Researcher: The target is a bacterial futalosine hydrolase: MKNPHMYHHILIVSAVYNELSSILDRLESPAALSAGGRKIICGRLEGESVRILITGPGIINTVQSLTAAVENLRPSIIIQTGCAGAFKESGLEVGDIGIATEEIDVQLGIELETGNYPLGELPFSLIEHRDLDLKNRYPLNRKLVDSALDILEDTLENNNTRIKKGPFITVSTITSTEKRARDLYRHFKPCMEQMEGCGAAFLSIHYGILFLEIRSASNMVGRRNVAAWNFNLAFERGTAAVLAIIRNIKMLRSK

The starting binder is a nanobody, numbered sequentially rather than by an antibody scheme: QVQLQESGGGLVQPGGSLRLSCAASGSTSGIFEMGWYRQVPGKERELVATILTSGKAFFADSARGRFTISRGNAKNTVYLQMNNLKPEDTAVYYCWSQDQGWFPRETWGQGTQVTVSS

In silico complex, binder last:
């Protein structure tokens, strides 16, 4: 019989190494394996059994990598982290934390004569199982999201970090204009824009695995003002958030 | 571009030791991680050990406790010390590196044969 903690491990995923470098340095009993051409890092973090996966950016990389990891050993929960662009209308600023309530693939649908957003609804579901009929929107577990919000507010409040929950949008075309940013907010009311979340959300629902997405704002969505971006702050704040969740994982899962 | 040069392979008796080394040259400033994979003919290439620029090392279960990995002072060289070698360690060992960035690039060496046989 394998170690029970290996069947109850936490799978932490992000697109690039920099988003998880501090977490990797903190791992206890570090090990690594290969599955599906991907490196999976194993160890203990805050007393919990974890696996860490750097997927590469975008839905394709995320889905291929996550499938390989899940088929190798099923986790009890997937935590997607990383940097993201924040929508100013959400009240988030650079360095703030967002918790996804749902993932929306804003580029999946039928083109309409009226423009790019909203797209027409697909005439078929990508997930159709029991009570689920999902086309381009993937809800996260409400109790899990609310518990994560409570944990982060209680533990990060003193670090001058705003924490908010809300919809995340997944893009394959990074927003670079104020007009597109306003259009996306008008139609979807998102907190954050990123390139991976729908892949992880889809896959988690497909496998029936708990899923949480927590991201730190490295920039604001809109015109690319690179001088105002702060990746180092986002890496620091994102790491703090993930560690807080891991330290409180039993409380998170008890609801 | 990055180029990787391996050395130190060879024939050794069971229970023996070998030290592999790999030197990176070219555009090495972006390298984030280096390490070793191995491949037995007809099988997939498998991870043996890797090490971050921070010095944090990661090992496959088959290597844990018997192998150690380290970086040289300039961090452009990686060493794999293999102790208590077993016949199942027989394989071609490939040096590997990966850079940081939005489009991370892997680089592989040409491989060095390690044969553990009486």
């Amino acid at each position: 019989m394998k170690n029970p903690h290996m069947y109850h491990h936490i799978l932490i995923v992000s697109a690039v190494y920099n988003e998880l470098s501090s977490i990797l340095d903190r791992l206890e009993s570090p090990a690594a394996l290969s599955a599906g051409g991907r490196k999976i890092i194993c160890g203990r973090l805050e007393g919990e059994s974890v696996r860490i996966l750097i997927t590469g950016p975008g839905i394709i990389n995320t889905v291929q990598s996550l499938t390989a990891a899940v088929e190798n050993l099923r986790p009890s929960i997937i935590i997607q982290t990383g940097c993201a662009g924040a929508f100013k209308e959400s009240g988030l600023e650079v360095g703030d934390i967002g918790i996804a309530t749902e993932e929306i693939d804003v580029q999946l649908g039928i083109e309409l004569e009226t423009g790019n957003y909203p797209l027409g609804e697909l005439p078929f579901s990508l997930i159709e199982h029991r009570d689920l009929d999902l086309k381009n929107r993937y809800p996260l577990n409400r109790k899990l999201v609310d518990s994560a919000l409570d944990i982060l507010e209680d533990t990060l409040e003193n670090n001058n970090t705003r924490i908010k929950k809300g919809p995340f949008i997944t893009v394959s075309t990074i927003t670079s204009t104020e007009k597109r940013a306003r259009d996306l907010y008008r139609h979807f009311k998102p907190c954050m824009e990123q390139m991976e979340g729908c892949g992880a959300a889809f896959l988690s629902i497909h496998y029936g695995i708990l899923f949480l997405e927590i991201r730190s704002a490295s920039n604001m969505v809109g015109r690319r003002n690179v001088a105002a971006w702060n990746f180092n702050l986002a890496f620091e704040r994102g790491t703090a958030a993930v560690l807080a969740i891991i330290r409180n994982i039993k409380m998170l899962r008890s609801k | 571009q990055v180029q990787l040069q391996e050395s130190g392979g060879g024939l050794v008796q069971p229970g023996g030791s070998l030290r592999l080394s790999c030197a990176a040259s070219g555009s090495t400033s972006g390298i984030f991680e280096m390490g070793w994979y191995r491949q037995v003919p007809g099988k997939e290439r498998e991870l043996v050990a890797t090490i971050l620029t921070s010095g944090k090392a990661f090992f496959a279960d088959s290597a844990r406790g018997r192998f150690t990995i380290s970086r040289g002072n300039a961090k452009n060289t990686v060493y794999l010390q293999m102790n208590n070698l077993k016949p199942e360690d027989t394989a071609v060992y490939y040096c590997w590196s990966q850079d940081q960035g939005w489009f991370p690039r892997e680089t592989w060496g040409q491989g060095t044969q390690v044969t553990v046989s009486s």

Where do they meet?

Modeller: All structures and effects here are computed predictions, not measurements, and real binding may differ. The binder's F32 and E33 in CDR1 meet target Y17, and E33 forms a salt bridge with target K39. CDR2 lies along target L24 to A32, beside the binder's framework residue L47. CDR3 reaches target V16, Y17, N18 and F231. This design is our first reference, the running best against which candidates are compared.

Researcher: How does binding shift, if at all, with K56F/F59I?

Modeller: It is predicted to shift sharply downward, so the reference stands. In CDR2, K56 hydrogen-bonds to the backbone of target D25 and L27, while F59 pairs backbone to backbone with target A32. The candidate has no reliable placement. Phenylalanine lacks lysine's donor group, which may matter, but either substitution could be responsible.

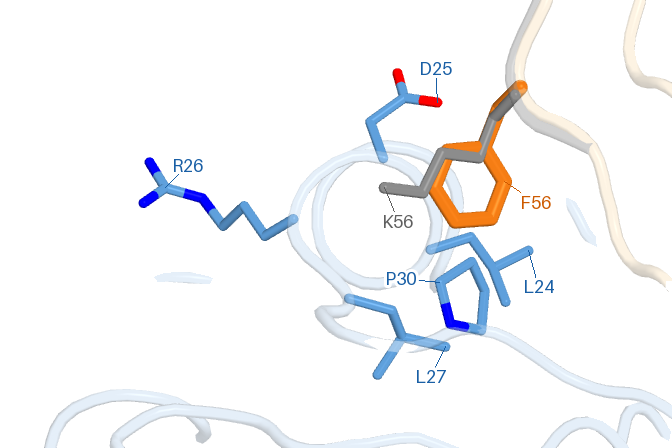
K56F laid onto the earlier pose, with the old side chain gray, the new one orange, and target L24, D25, R26, L27 and P30 blue. These views use one predicted model apiece and draw its polar contacts as dashes; the text counts only contacts that most of the models share.

Researcher: Is F32Y/Q100S an upgrade or a downgrade?

Modeller: A large predicted upgrade, and it becomes the reference. Binder Y32 rests against target Y17 as phenylalanine did. In CDR3, serine gives up glutamine's hydrogen bond to target N18 and only grazes that residue and Y17. Elsewhere, binder F58 gains contact with target A31, and binder W96 with target K39. A smaller residue at 100 may let the binder settle better, but the added hydroxyl at 32 could also contribute.

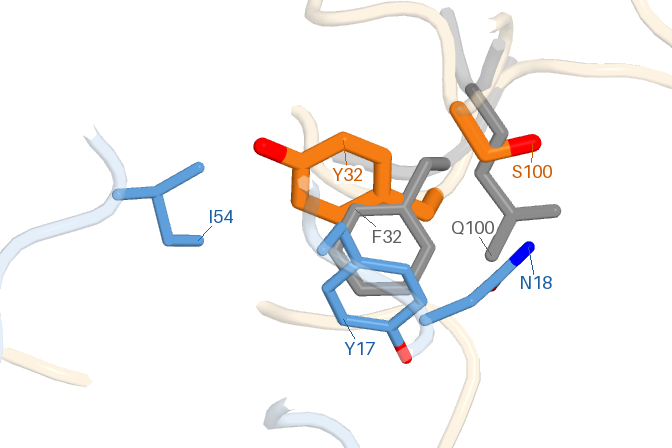
F32Y/Q100S with target Y17, N18 and I54.

Researcher: Could E33D weaken the interaction?

Modeller: Unlikely; it is expected to strengthen it greatly, and is carried forward. This CDR1 residue keeps its salt bridge to target K39 with a side chain one carbon shorter. That lysine loses contact with binder W96 but gains a hydrogen bond to binder T50. Binder L47 adds packing against target L33 and a backbone hydrogen bond with target S34. The shorter acid plausibly draws the surfaces closer.

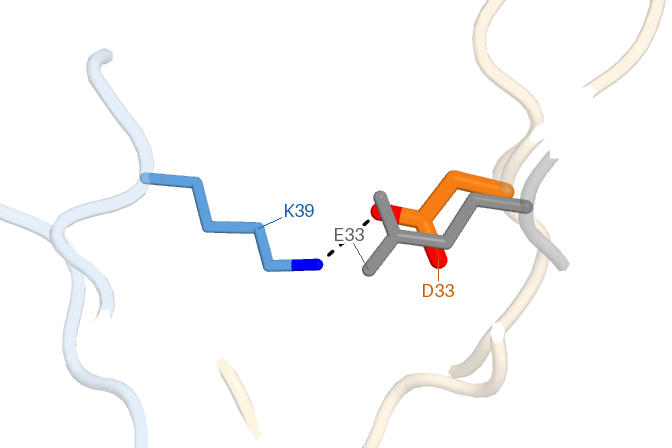
E33D with target K39.

Researcher: Does Y32R help, hurt or make no difference?

Modeller: It hurts predicted binding badly, so tyrosine stays. The binder's ring lies against target Y17, whereas with arginine no dependable pose emerges. A flexible, charged side chain is probably a poor replacement for that aromatic packing.

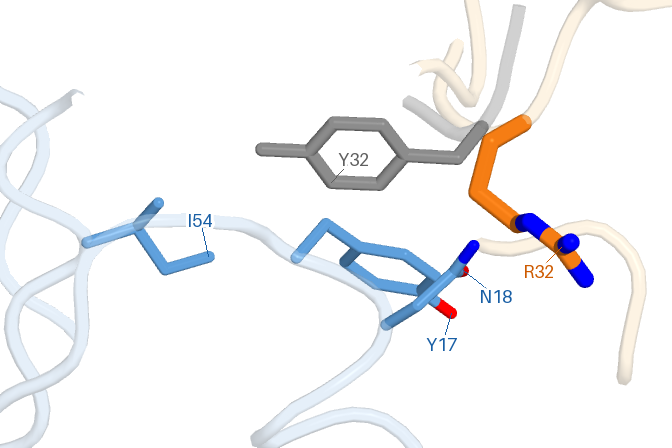
Y32R with target Y17, N18 and I54.

Researcher: Up, down or flat for Y32N/F58L?

Modeller: Far down in the prediction, and neither is kept. Binder Y32 contacts target Y17, and F58 in CDR2 covers target L27, P30, A31 and I41. Without those rings, the binder cannot be placed with confidence. Lost packing surface is a likely cause, though I cannot divide the blame.

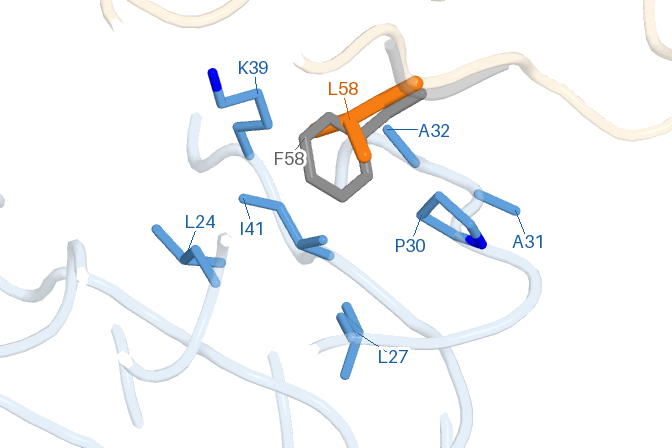
F58L with target residues including L27, P30, A31 and I41.

Researcher: Which way does K56F/S100T move binding?

Modeller: Steeply downward, as modelled, leaving the reference unchanged. Binder K56 bonds to the target backbone, while S100 only brushes target Y17 and N18. The new pose is too uncertain to read. Both candidates containing K56F fare poorly, which casts suspicion on it without isolating it.

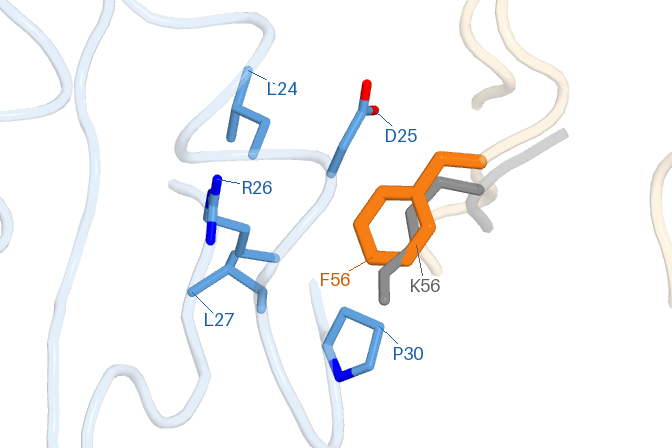
K56F with target L24, D25, R26, L27 and P30.

Researcher: Would F59T be an upgrade or a downgrade?

Modeller: Neither; it is a predicted sideways move, and F59 stays. The backbone hydrogen bond to target A32 gives way to faint contact with target P30, A31 and A32, while binder L52 picks up target Y17. Since the original contact uses the backbone, the ring itself probably contributes little.

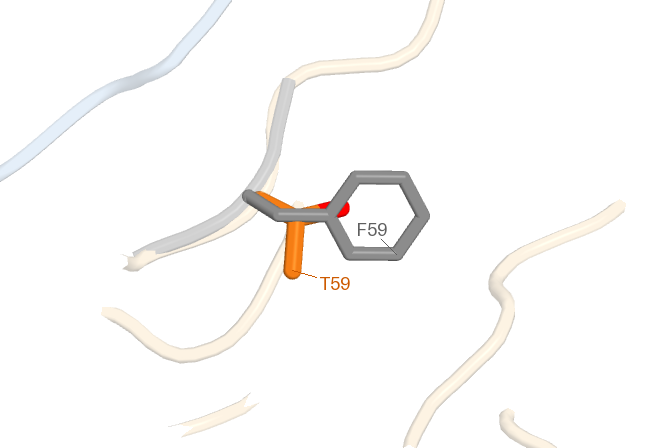
F59T, with no target residue near enough to be drawn.

Researcher: Could L52W/K56Y weaken binding?

Modeller: Yes, it is predicted to weaken it greatly, and the reference holds. In CDR2, L52 touches target L24, while tryptophan also reaches target Y17, K39, I41 and I54. Binder Y56 bonds to the backbone of target L24 instead of D25 and L27. However, the binder shifts, and its L47 loses target A32, L33 and S34. The bulky rings appear to gain local contacts at the framework's expense.

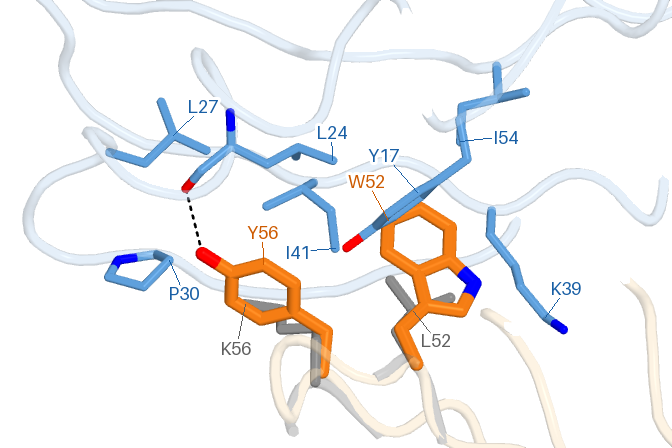
L52W/K56Y, with the old binder laid onto the new pose, among target Y17, L24, L27, P30, K39, I41 and I54.

Researcher: How do you rate Y32W/S100F?

Modeller: It hurts considerably in the prediction and is set aside. Binder W32 keeps target Y17 and adds I54, but F100 merely skims Y17 despite its size. Although the binder gains contacts with target D25 and P30, its W102 leaves target V16 and F231, and its L47 loses the bond to target S34. The added bulk may unseat these more useful contacts.

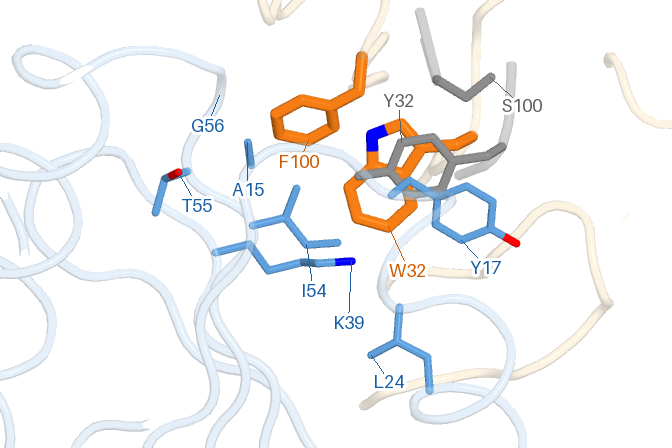
Y32W/S100F with target residues including Y17, L24, K39 and I54.

Researcher: Does F103S/P104M send binding up, down or leave it flat?

Modeller: Up, by prediction, and this becomes the reference. In CDR3, P104 scarcely reaches target G56 and P57, whereas methionine nestles against target V16, Y17 and I54. Binder K56 also gains packing with target D25. Position 103 has no lasting contact either way. A flexible nonpolar chain fitting a hydrophobic patch is the likely explanation, although the two substitutions are not separated.

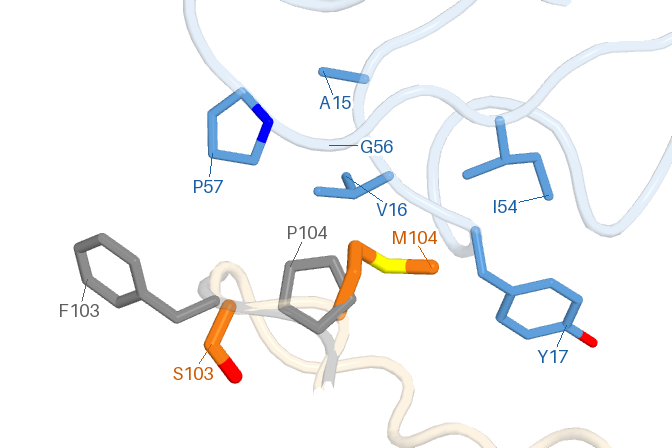
F103S/P104M with target A15, V16, Y17, I54, G56 and P57.

Researcher: How does binding shift with D33E/M104Q?

Modeller: Strongly downward, as computed, so neither is adopted. Binder E33 still pairs with target K39, but binder L47 loses target L33 and S34, the contacts that arrived with aspartate. Glutamine at 104 leaves the hydrophobic patch for target G56. The earlier E33D result suggests that reversing it accounts for much of the loss.

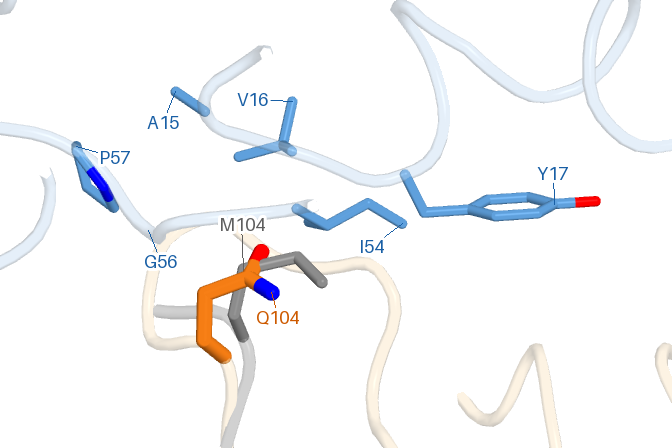
M104Q with target A15, V16, Y17, I54, G56 and P57.

Researcher: Is S100T alone an upgrade or a downgrade?

Modeller: A predicted downgrade, so serine remains. Threonine turns a glancing contact into a hydrogen bond with target N18, and binder L52 gains target Y17. However, binder M104 loses Y17, and binder K56 loses its packing against target D25. The branched side chain may nudge CDR3 out of its best fit, costing more than the hydrogen bond returns.

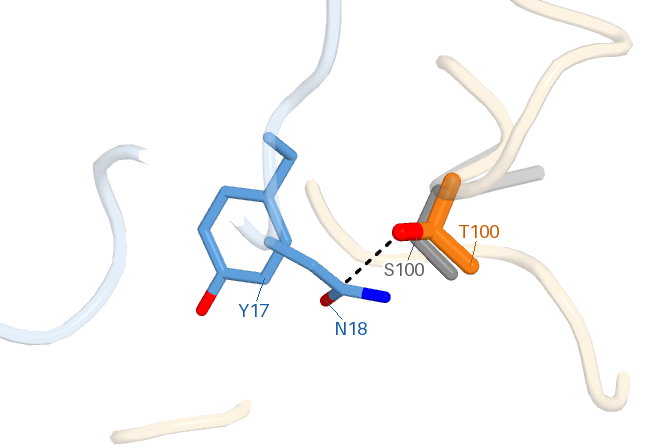
S100T with target Y17 and N18.

Researcher: Might G30N/M104Q weaken the interaction?

Modeller: Unlikely; it is expected to stay similar, and the reference is retained. Position 30 in CDR1 makes no consistent contact before or after. This time glutamine keeps methionine's packing against target V16 and I54 and hydrogen-bonds to the backbone of target Y17. A long, unbranched polar chain thus seems tolerable here, which further implicates D33E in the D33E/M104Q result.

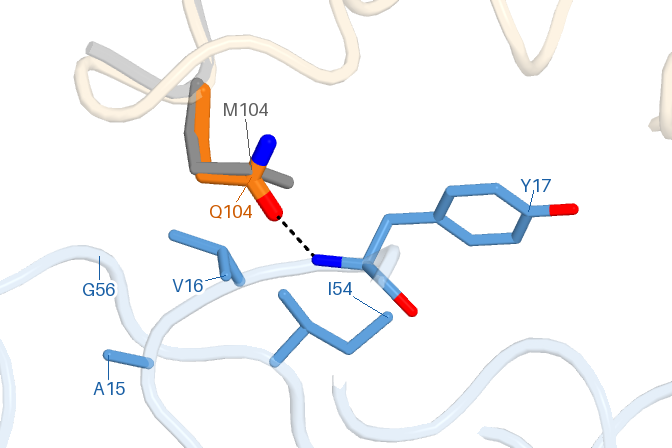
M104Q with target A15, V16, Y17, I54 and G56.

Researcher: Is S54D/M104I helpful, harmful or neutral?

Modeller: Very harmful to predicted binding, and it is dropped. S54 in CDR2 hydrogen-bonds to target D25, while aspartate only grazes target Y17. Binder I104 loses the hydrophobic patch and just brushes target R38. The pose moves, with binder K56 trading its bonds to the target backbone for a salt bridge to D25. Repulsion between the aspartates, a poor fit of branched isoleucine, or both could explain this.

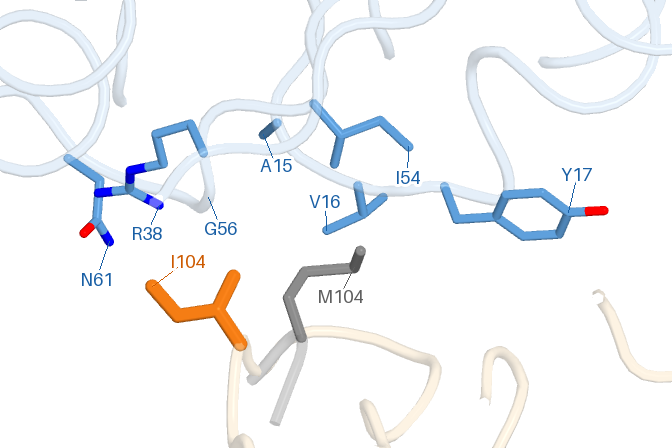
M104I with target residues including V16, Y17, R38 and I54.

Researcher: Up, down or flat with S54N?

Modeller: Flat, as modelled, so serine is kept. Asparagine preserves the hydrogen bond to target D25. Binder K56 loses packing against that residue but gains a bond to the backbone of target L24. Either neutral donor seems to suit the target's acid.

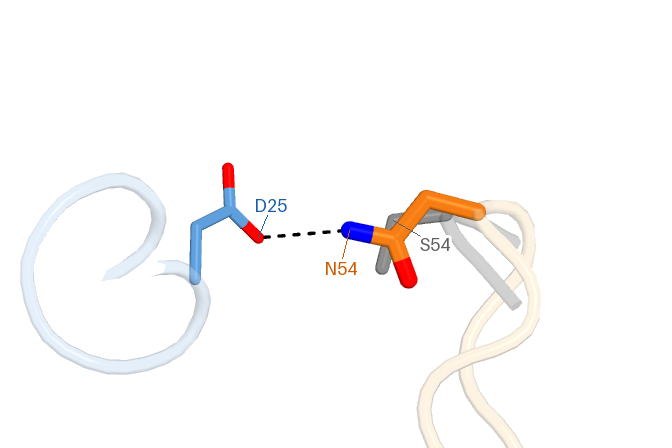
S54N with target D25.

Researcher: What shift, if any, comes with K56L/W102M?

Modeller: A downward one is predicted, and the reference stays. Leucine loses lysine's bonds to the target backbone and makes only slight contact with target L24 and P30. In CDR3, M102 meets target P57 instead of V16 and F231. Binder S54 also loses target D25, and binder M104 loses target Y17. Both loops seem to loosen, so either substitution may contribute.

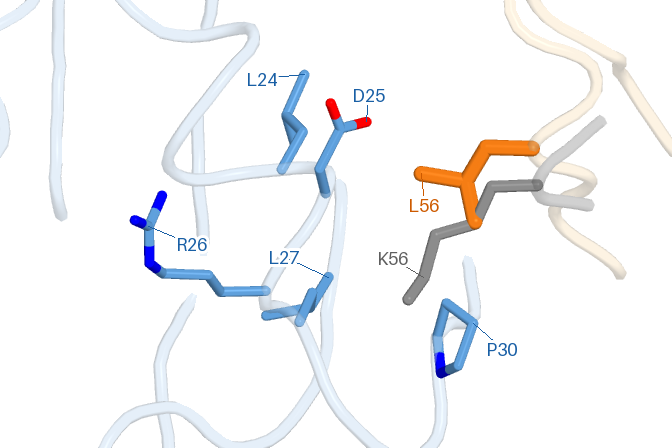
K56L with target L24, D25, R26, L27 and P30.

Researcher: Which design comes out best overall?

Modeller: The one carrying F32Y/E33D/Q100S/F103S/P104M, with a confidently modelled interface and far better predicted binding than the start: QVQLQESGGGLVQPGGSLRLSCAASGSTSGIYDMGWYRQVPGKERELVATILTSGKAFFADSARGRFTISRGNAKNTVYLQMNNLKPEDTAVYYCWSQDSGWSMRETWGQGTQVTVSS

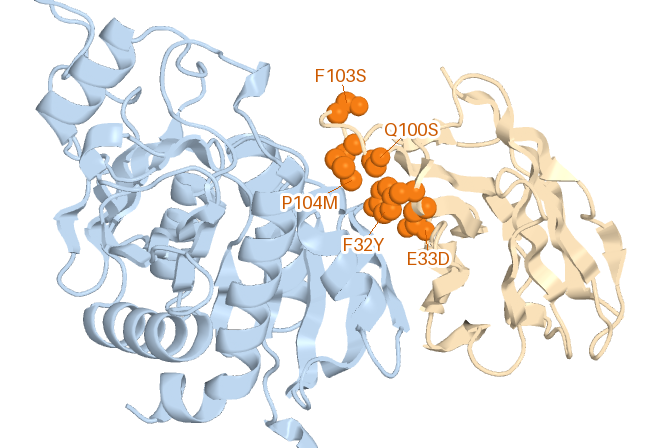
The whole final complex, with the target pale blue, the binder pale orange and side chains that differ from the start as orange spheres.

Researcher: What does this target want from a binder?

Modeller: In CDR1, the predictions favor a modest aromatic ring at 32 against target Y17 and a short acid at 33 for target K39, accompanied by framework L47 lying along target A32 to S34. In CDR2, they favor a neutral donor at 54 for target D25, lysine at 56 for the target backbone, and phenylalanine at 58 over target P30 and I41. In CDR3, they favor a small serine at 100, tryptophan at 102 against target V16 and F231, and a long, unbranched chain at 104 for target V16, Y17 and I54.

Single substitutions argue against arginine at binder position 32, glutamate at 33 and threonine at 100. Paired ones argue, less conclusively, against rings at 52, 56 or 100, an acid at 54, branching at 104, and removing the rings at 58 or 102. Extra contacts are not favored when they displace those already holding the binder in place.